# Reshaping a minibinder against annexin

The target was annexin: MSPSTSTLLTKSCYRYEGPKVSEEIAKIEARAISEAIRAGGSSPLENDEVIRILSTRSKLHLKAVNKHYKEITGNFLDQDCDDSHLILKETVQCLCTPETYFAKILEASLRCNVDELTKEAVSRVIVTRADEDMKQIREEFHRQFGIDLGKKIEDVANGNYRDFLLTLVARSD

The starting minibinder was: MRRIFRRIMALFEFVGSVIDDSDSSDPAREAFRLILKLWDKYKKNDDDDDNDAVRRLIRRMLYMAAQYFYKNDDDQ

Predicted starting complex, target first:
């Protein structure tokens, strides 16, 4: 997958999206993706129809597509991605299970010795997700890394910035 | 609708002036409080085009506040 395509798909993770999902369309698209993978023999993300669906549908709709894909194939879509292309696998996770993706970003950005770029990454995730899926992100962070996100922020951040982040994260309660 | 956008734009201008000019974190904390108050008003609103625009402005203002706090927040 080209760097341009990966960048485009990753930026879709941050866009605002409405709540509408057509389960009937999601089923049809899941079947189409499963057939494209079966016929192609290569990574599903080299298929034009797969890229179109991934790049144009809402993350909530793609979650439904992924659910139906698992019902058809036995695997979630990222599991059928080639492991030699970790950037591509992470991109699919971002689009289909965004809480998994954002939890990984937050853990990497909240390690000790953070700098201003790392603080920008933390801020971008928390500000953009606070009114979306912050509860799911907190649950996933705890599941993956064994510590509550709020507690991690308390341990690493200081002052008004810490209070700002904690206030936003706590609103998911 | 016009009244709501006027209030939001006034808050956006206030946030910008506080973040550009303030040597003290007190005005920035007040701006953050006002942003949260606006956000509570729209937290349970129906999803429509005008609501989407308001939520994007709220996110922009929150991001402006975040930039202030991490750049200007020494140990206190």

Every structure and outcome here was predicted by computation, not measured in an experiment.

## Round 1: Phe5Arg and Tyr70Arg

In the binder, Phe5 had no steady contact with the target, while Tyr70 on helix 3 lay against target Lys119, Glu120 and Tyr161. Replacing both with arginine left predicted binding about level with the starting sequence, which remained the working design.

Arg5 found no partner. Arg70 kept the tyrosine's neighbours and added a salt bridge to target Glu116, but binder Asp74 came close to that same negative charge and binder Tyr63 lost a hydrogen bond. These effects may have cancelled.

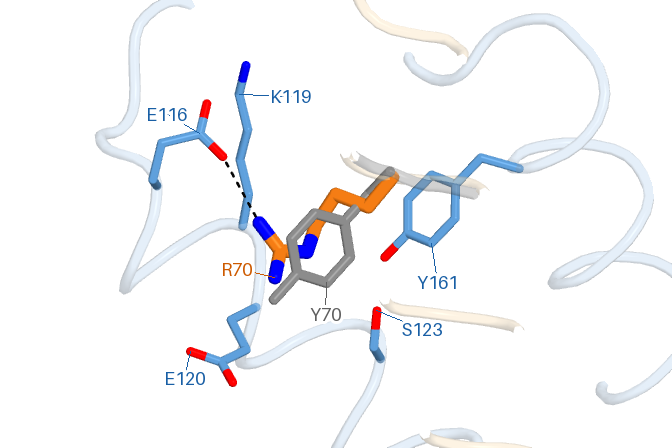
Tyr70Arg, with the old side chain gray, the new one orange, and target residues including Glu116, Lys119, Glu120 and Tyr161 blue. Here and below, any dashes link polar atoms that lie close in one sampled model; the text follows the consensus of the predictions, so the two can differ.

## Round 2: Leu62Glu and Tyr70Arg

Tyr70Arg returned alongside Leu62Glu, which replaced a helix 3 leucine touching target Val127 and Leu168. The predicted outcome was a large loss of affinity, and the pair was dropped.

The variant could not be placed reliably on the target. Since Arg70 had been tolerated before, the likelier cause was Glu62: burying a charge among hydrophobic side chains strips away its water without supplying a partner.

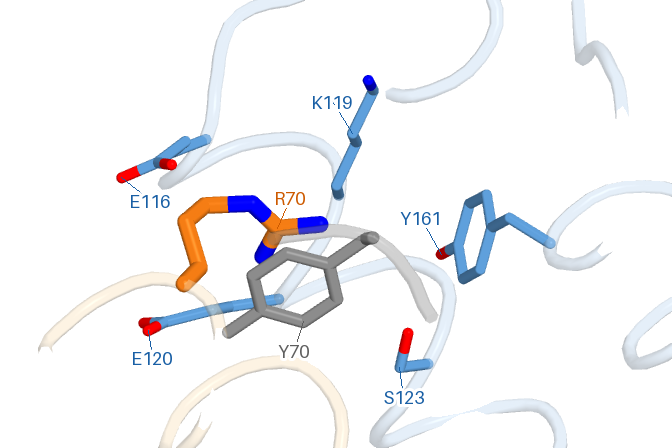
Tyr70Arg overlaid on the earlier design's pose, near target Glu116, Lys119, Glu120 and Tyr161.

## Round 3: Arg56Gln and Phe69Ile

On binder helix 3, Arg56 had no lasting partner, whereas Phe69 rested on target Asn160, Tyr161 and Phe164. Introduced into the working design, Arg56Gln and Phe69Ile produced a steep loss in predicted binding and were discarded.

No dependable arrangement of the complex emerged. Short, branched isoleucine may have been a poor substitute for a flat ring beside the target's aromatic residues.

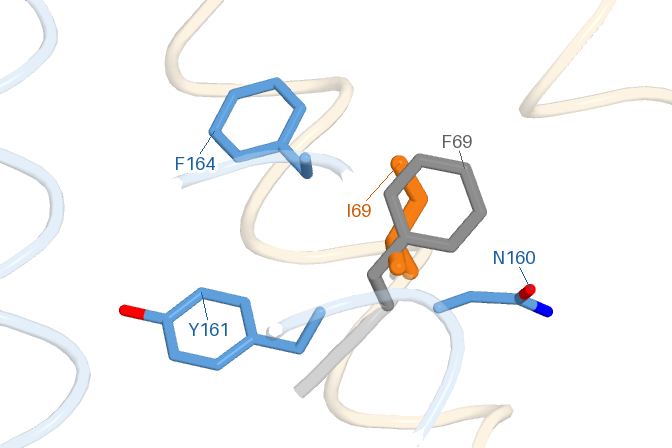
Phe69Ile beside target Asn160, Tyr161 and Phe164.

## Round 4: Leu36Met and Arg56Lys

Leu36Met changed a helix 2 residue that leaned on target Arg171, and Arg56Lys changed one with no steady contact. Set against the working design, the variant was about equal in computed binding and was not adopted.

Lys56 stayed unengaged. Met36 reached target Leu168 as well as Arg171, and helix 3 gained contacts, but binder Phe32 lost touch with Leu168. The flexible methionine seemed to redistribute packing without improving it.

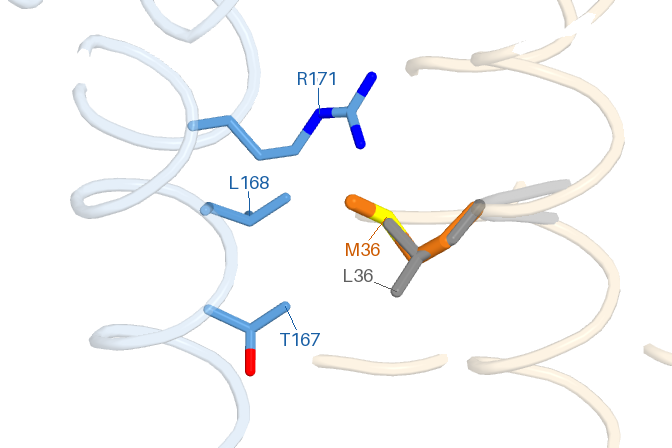
Leu36Met beside target Thr167, Leu168 and Arg171.

## Round 5: Arg29Lys and Tyr63Phe

Binder Arg29, on helix 2, touched target Asn160. Binder Tyr63, on helix 3, lay against target Arg124 and hydrogen-bonded to it. Carrying Arg29Lys and Tyr63Phe, the binder was predicted to hold more strongly, and it became the working design.

Lys29 formed a hydrogen bond to target Asn160. Phe63, lacking the hydroxyl, gave up its hydrogen bond but spread across target Glu120, Ser123 and Arg124, while binder Arg59 gained packing and a backbone hydrogen bond at target Thr128. A better-seated ring may have outweighed the lost bond, though neither replacement was tested alone.

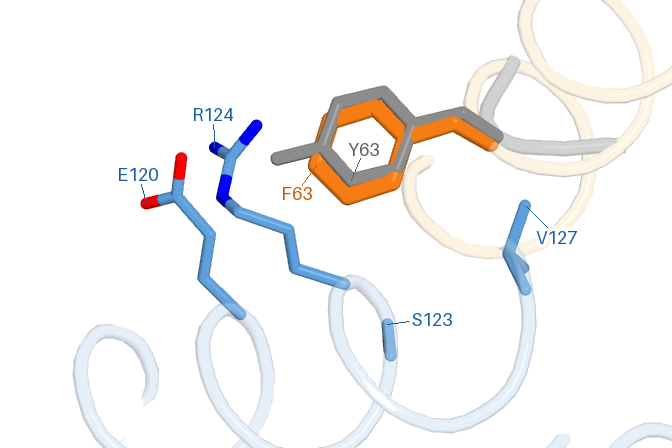
Tyr63Phe among target Glu120, Ser123, Arg124 and Val127.

## Round 6: Phe69Lys and Tyr70Trp

Binder Phe69 covered target Asn160, Tyr161 and Phe164, and its neighbour Tyr70 met target Glu116, Lys119, Glu120 and Tyr161. Following Phe69Lys and Tyr70Trp, the modelled complex was far less stable, so both original rings stayed.

The binder's position became uncertain. Lysine may have put a charge on an aromatic patch, and the bulkier tryptophan may have crowded its site.

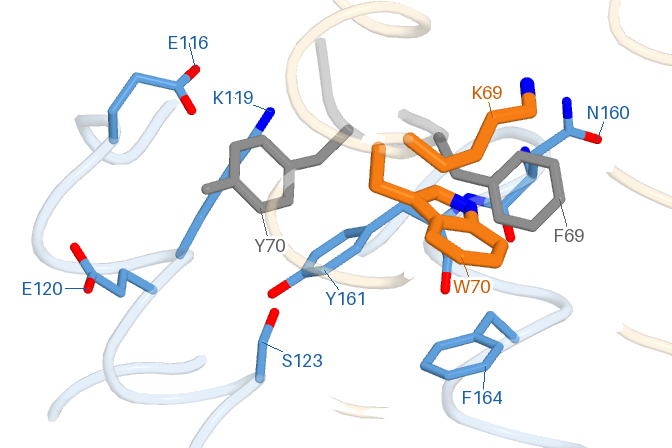
Phe69Lys and Tyr70Trp near target Lys119, Glu120, Asn160, Tyr161 and Phe164.

## Round 7: Phe32Glu and Asp74Glu

Phe32 on binder helix 2 spanned target Phe164, Thr167 and Leu168, while Asp74 sat in a binder loop without a regular partner. With glutamate at both positions, the prediction placed the variant far below the working design, and it was rejected.

Glu32 retained only target Phe164, and Glu74 approached the like charge of target Glu116. Despite new contacts elsewhere, binder Ser25 and Lys29 lost their hydrogen bonds to target Asn160. Trading a ring for a carboxylate on a largely hydrophobic surface probably contributed heavily.

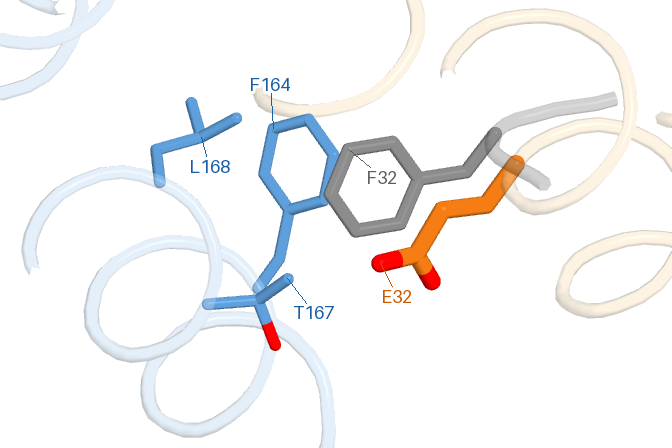
Phe32Glu beside target Phe164, Thr167 and Leu168.

## Round 8: Asp48Glu and Phe69Leu

Asp48Glu lengthened a loop residue with no steady contact, and Phe69Leu replaced the ring lying on target Asn160, Tyr161 and Phe164. The predicted result was a loss of affinity, and neither was kept.

Glu48 remained unengaged. Leu69 touched the same residues as the ring had, although binder Lys29 lost its bond to target Asn160. This suggested that hydrophobic character alone could not match a broad aromatic face.

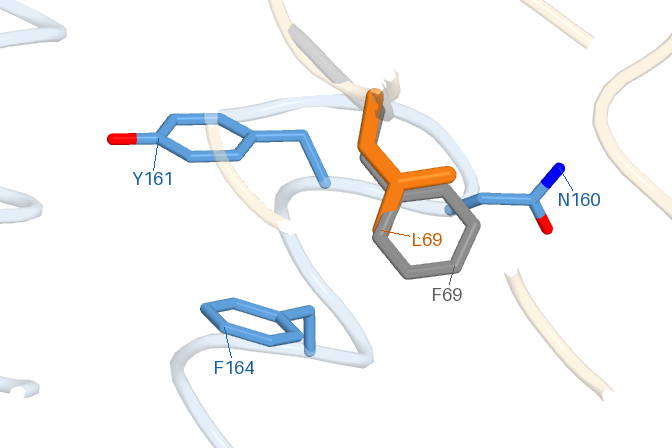
Phe69Leu beside target Asn160, Tyr161 and Phe164.

## Round 9: Arg59Leu and Leu62Val

Binder Arg59 lay along target Val127 and Thr128, hydrogen-bonded to the latter's backbone, and formed salt bridges with target Asp131 and Glu132. Binder Leu62 touched target Val127 and Leu168. Introducing Arg59Leu and Leu62Val weakened predicted binding, so the working design stood.

The binder shifted, gaining some contacts and losing others. Val62 still met its hydrophobic partners and added target Phe164, but Leu59 only grazed target Val127. Losing arginine's reach to the acidic pair was a plausible cause, although the smaller valine could have contributed.

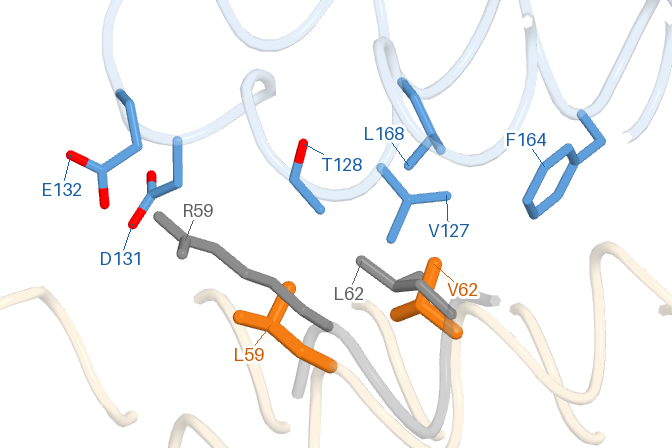
Arg59Leu and Leu62Val among target Val127, Thr128, Asp131, Glu132, Phe164 and Leu168.

## Round 10: Arg55Ile and Phe69Leu

Phe69Leu, at the target's aromatic patch, was paired with Arg55Ile, which replaced a helix 3 residue salt-bridged to target Asp131 and Glu132. Compared with the working design, the variant's computed binding was far inferior, and it was set aside.

Leu69 again kept the ring's neighbours, but Ile55 merely brushed target Tyr16 and Asp131, and binder Ser25 and Leu62 also lost contacts. The drop exceeded that of round 8, which shared Phe69Leu, suggesting that the Arg55 salt bridges mattered.

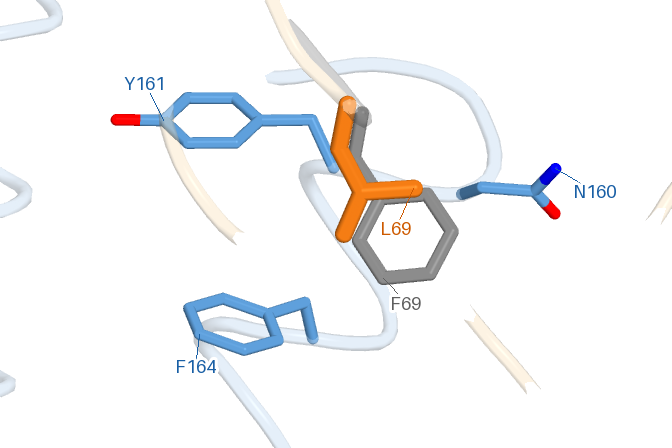
Phe69Leu with target Asn160, Tyr161 and Phe164.

## Round 11: Lys29Gly and Asp75Pro

Binder Lys29 hydrogen-bonded to target Asn160, while Asp75, in the binder's tail, had no consistent contact. Carrying Lys29Gly and Asp75Pro, the design was expected to bind more weakly and was not retained.

Neither new residue engaged the target, and binder Ser25 also lost its bond to target Asn160. Glycine removed a hydrogen bond donor and may have loosened helix 2.

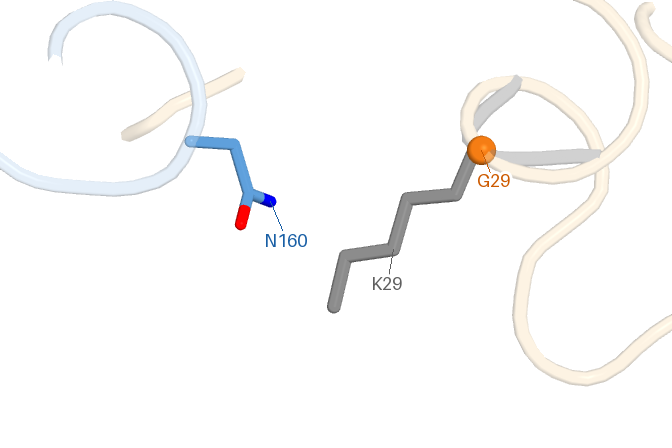
Lys29Gly beside target Asn160.

## Round 12: Asp52Leu and Leu62Arg

On binder helix 3, Asp52 lacked a steady partner and Leu62 sat against target Val127 and Leu168. After Asp52Leu and Leu62Arg, the complex was predicted to be much less stable, leaving the working design unchanged.

No trustworthy binding geometry was found. Together with round 2, this suggested that the hydrophobic site around binder position 62 accepted neither sign of charge.

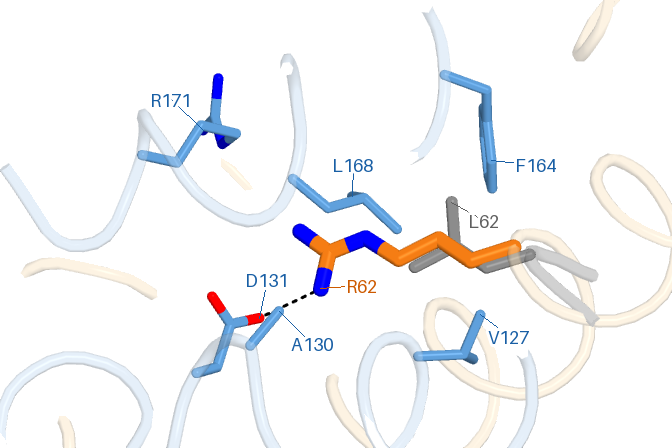
Leu62Arg among target Val127, Asp131, Phe164, Leu168 and Arg171.

## Round 13: Arg59Gln and Ala66Asp

Arg59Gln replaced an arginine bridging to target Asp131 and Glu132, and Ala66Asp replaced a small helix 3 residue facing target Phe164. The computation put this pair far below the working design, and it went no further.

The new contacts could not be established. Neutral glutamine could not have kept the salt bridges, and aspartate probably pressed a charge against the target's ring, so either could have been responsible.

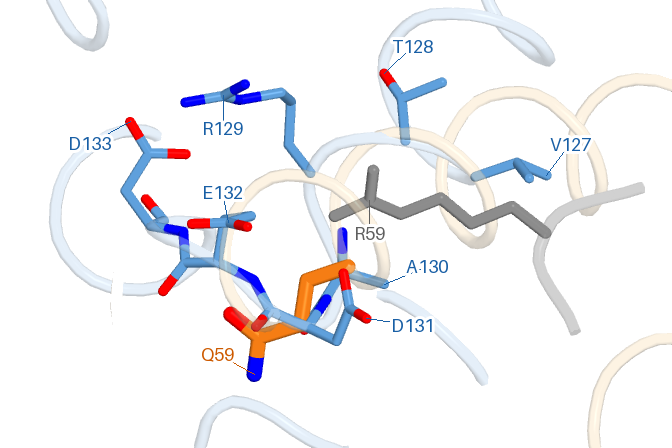
Arg59Gln overlaid on the earlier design's pose, near target Val127, Thr128, Asp131 and Glu132.

## Round 14: Ser25Lys and Leu62Asp

Ser25 on binder helix 2 hydrogen-bonded to target Asn160, and binder Leu62 adjoined target Val127 and Leu168. For Ser25Lys with Leu62Asp, the prediction was a severe loss of affinity, and both were dropped.

The variant had no well-defined placement. A charge at position 62 was again the likely problem, although the long lysine may also have disrupted serine's short-range hydrogen bond.

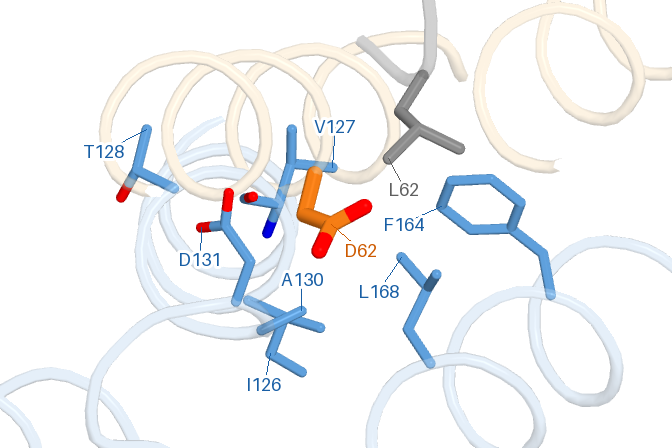
Leu62Asp overlaid on the earlier design's pose, near target Val127, Phe164 and Leu168.

## Round 15: Lys29Gln and Phe63Asn

Binder Lys29 bonded to target Asn160, and binder Phe63 covered target Glu120, Ser123 and Arg124. Brought into the working design, Lys29Gln and Phe63Asn caused a large fall in modelled binding and were rejected.

The complex was too uncertain to reveal contacts. Glutamine could in principle still donate a hydrogen bond, so suspicion fell more on asparagine, which was small and polar where a broad ring had been.

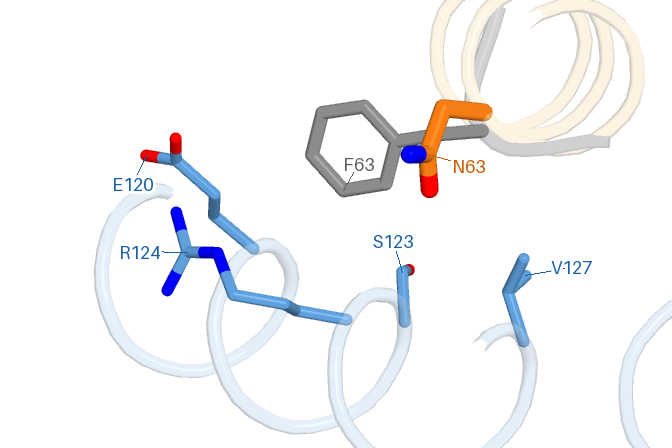
Phe63Asn among target Glu120, Ser123, Arg124 and Val127.

## Round 16: Arg55Lys and Leu62Met

Arg55Lys changed a residue paired with target Asp131 and Glu132, and Leu62Met changed one touching target Val127 and Leu168. Set against the working design, the variant was inferior in predicted binding and was not kept.

Met62 preserved leucine's partners, but Lys55 bridged only to target Glu132. Arginine's wide, forked tip probably spanned the acidic pair better, though methionine's flexibility may also have carried a cost.

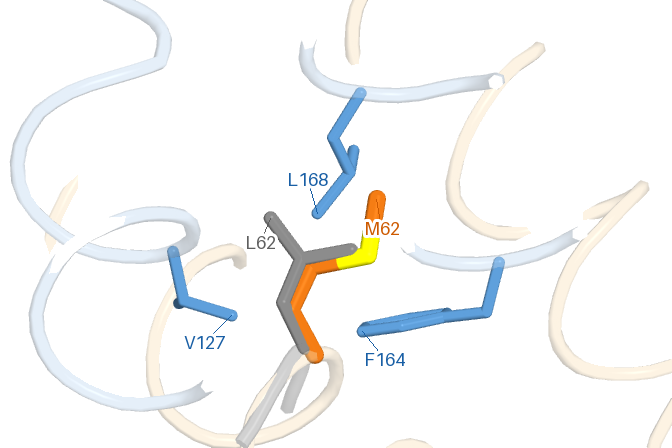
Leu62Met beside target Val127, Phe164 and Leu168.

## Round 17: Ser22Asn and Ala65Ile

Ser22, in a binder loop, made no lasting contact, and Ala65 on binder helix 3 scarcely reached target Phe164. Carrying Ser22Asn and Ala65Ile, the binder was predicted to be stronger and became the working design.

Asn22 stayed unengaged, while Ile65 settled against target Phe164, although binder Leu62 lost contact with target Leu168. The larger hydrophobic side chain probably filled spare room beside the ring, but its effect was not separated from that of Ser22Asn.

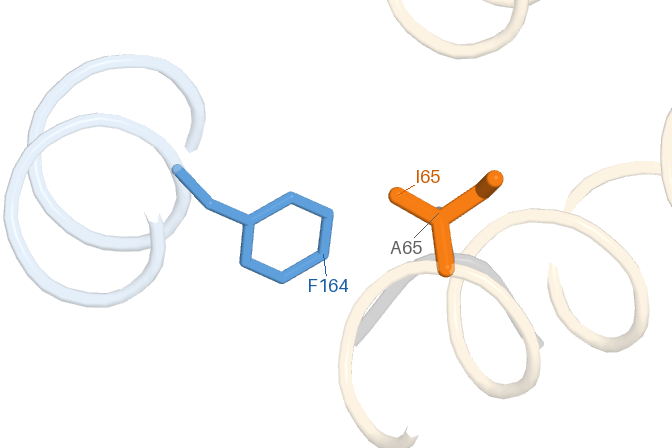
Ala65Ile beside target Phe164.

## What this target wanted from a binder

The best design carried Ser22Asn, Arg29Lys, Tyr63Phe and Ala65Ile, and its predicted binding was far better than that of the start.

Its sequence was: MRRIFRRIMALFEFVGSVIDDNDSSDPAKEAFRLILKLWDKYKKNDDDDDNDAVRRLIRRMLFMIAQYFYKNDDDQ

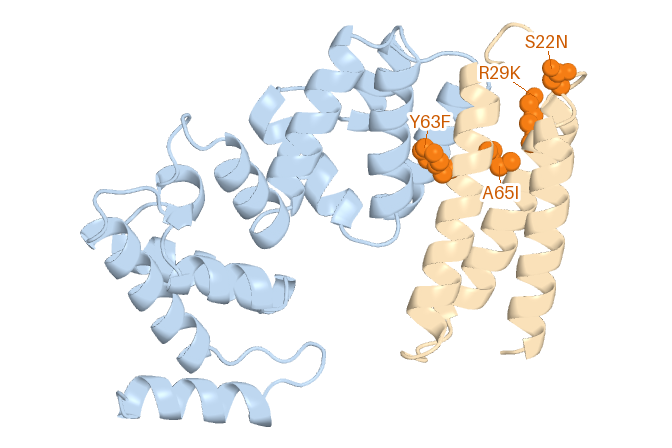
The whole final complex, with the target pale blue, the binder pale orange and the side chains that differ from the start as orange spheres.

The predictions favored hydrophobic cover over target Val127, Phe164 and Leu168, supplied by binder Phe32, Leu62, Ile65, Ala66 and Phe69. They preferred phenylalanine to leucine at position 69, and the best design had phenylalanine at 63 too. Position 70 tolerated tyrosine or arginine, and position 36 leucine or methionine.

Around that core, they favored arginines at binder positions 55 and 59 facing target Asp131 and Glu132, and hydrogen bonds from binder Ser25 and Lys29 to target Asn160. Binder Trp39 and Asp40 met target Arg171, and binder Asp73 bonded to the backbone of target Asn160 and Tyr161, but these positions were never varied.

The predictions disfavored designs that put a charge at binder positions 32, 62, 66 or 69, removed the ring at 63, shortened either arginine, or placed glycine at 29. Because replacements always came in pairs, each of these single-position preferences remained an inference.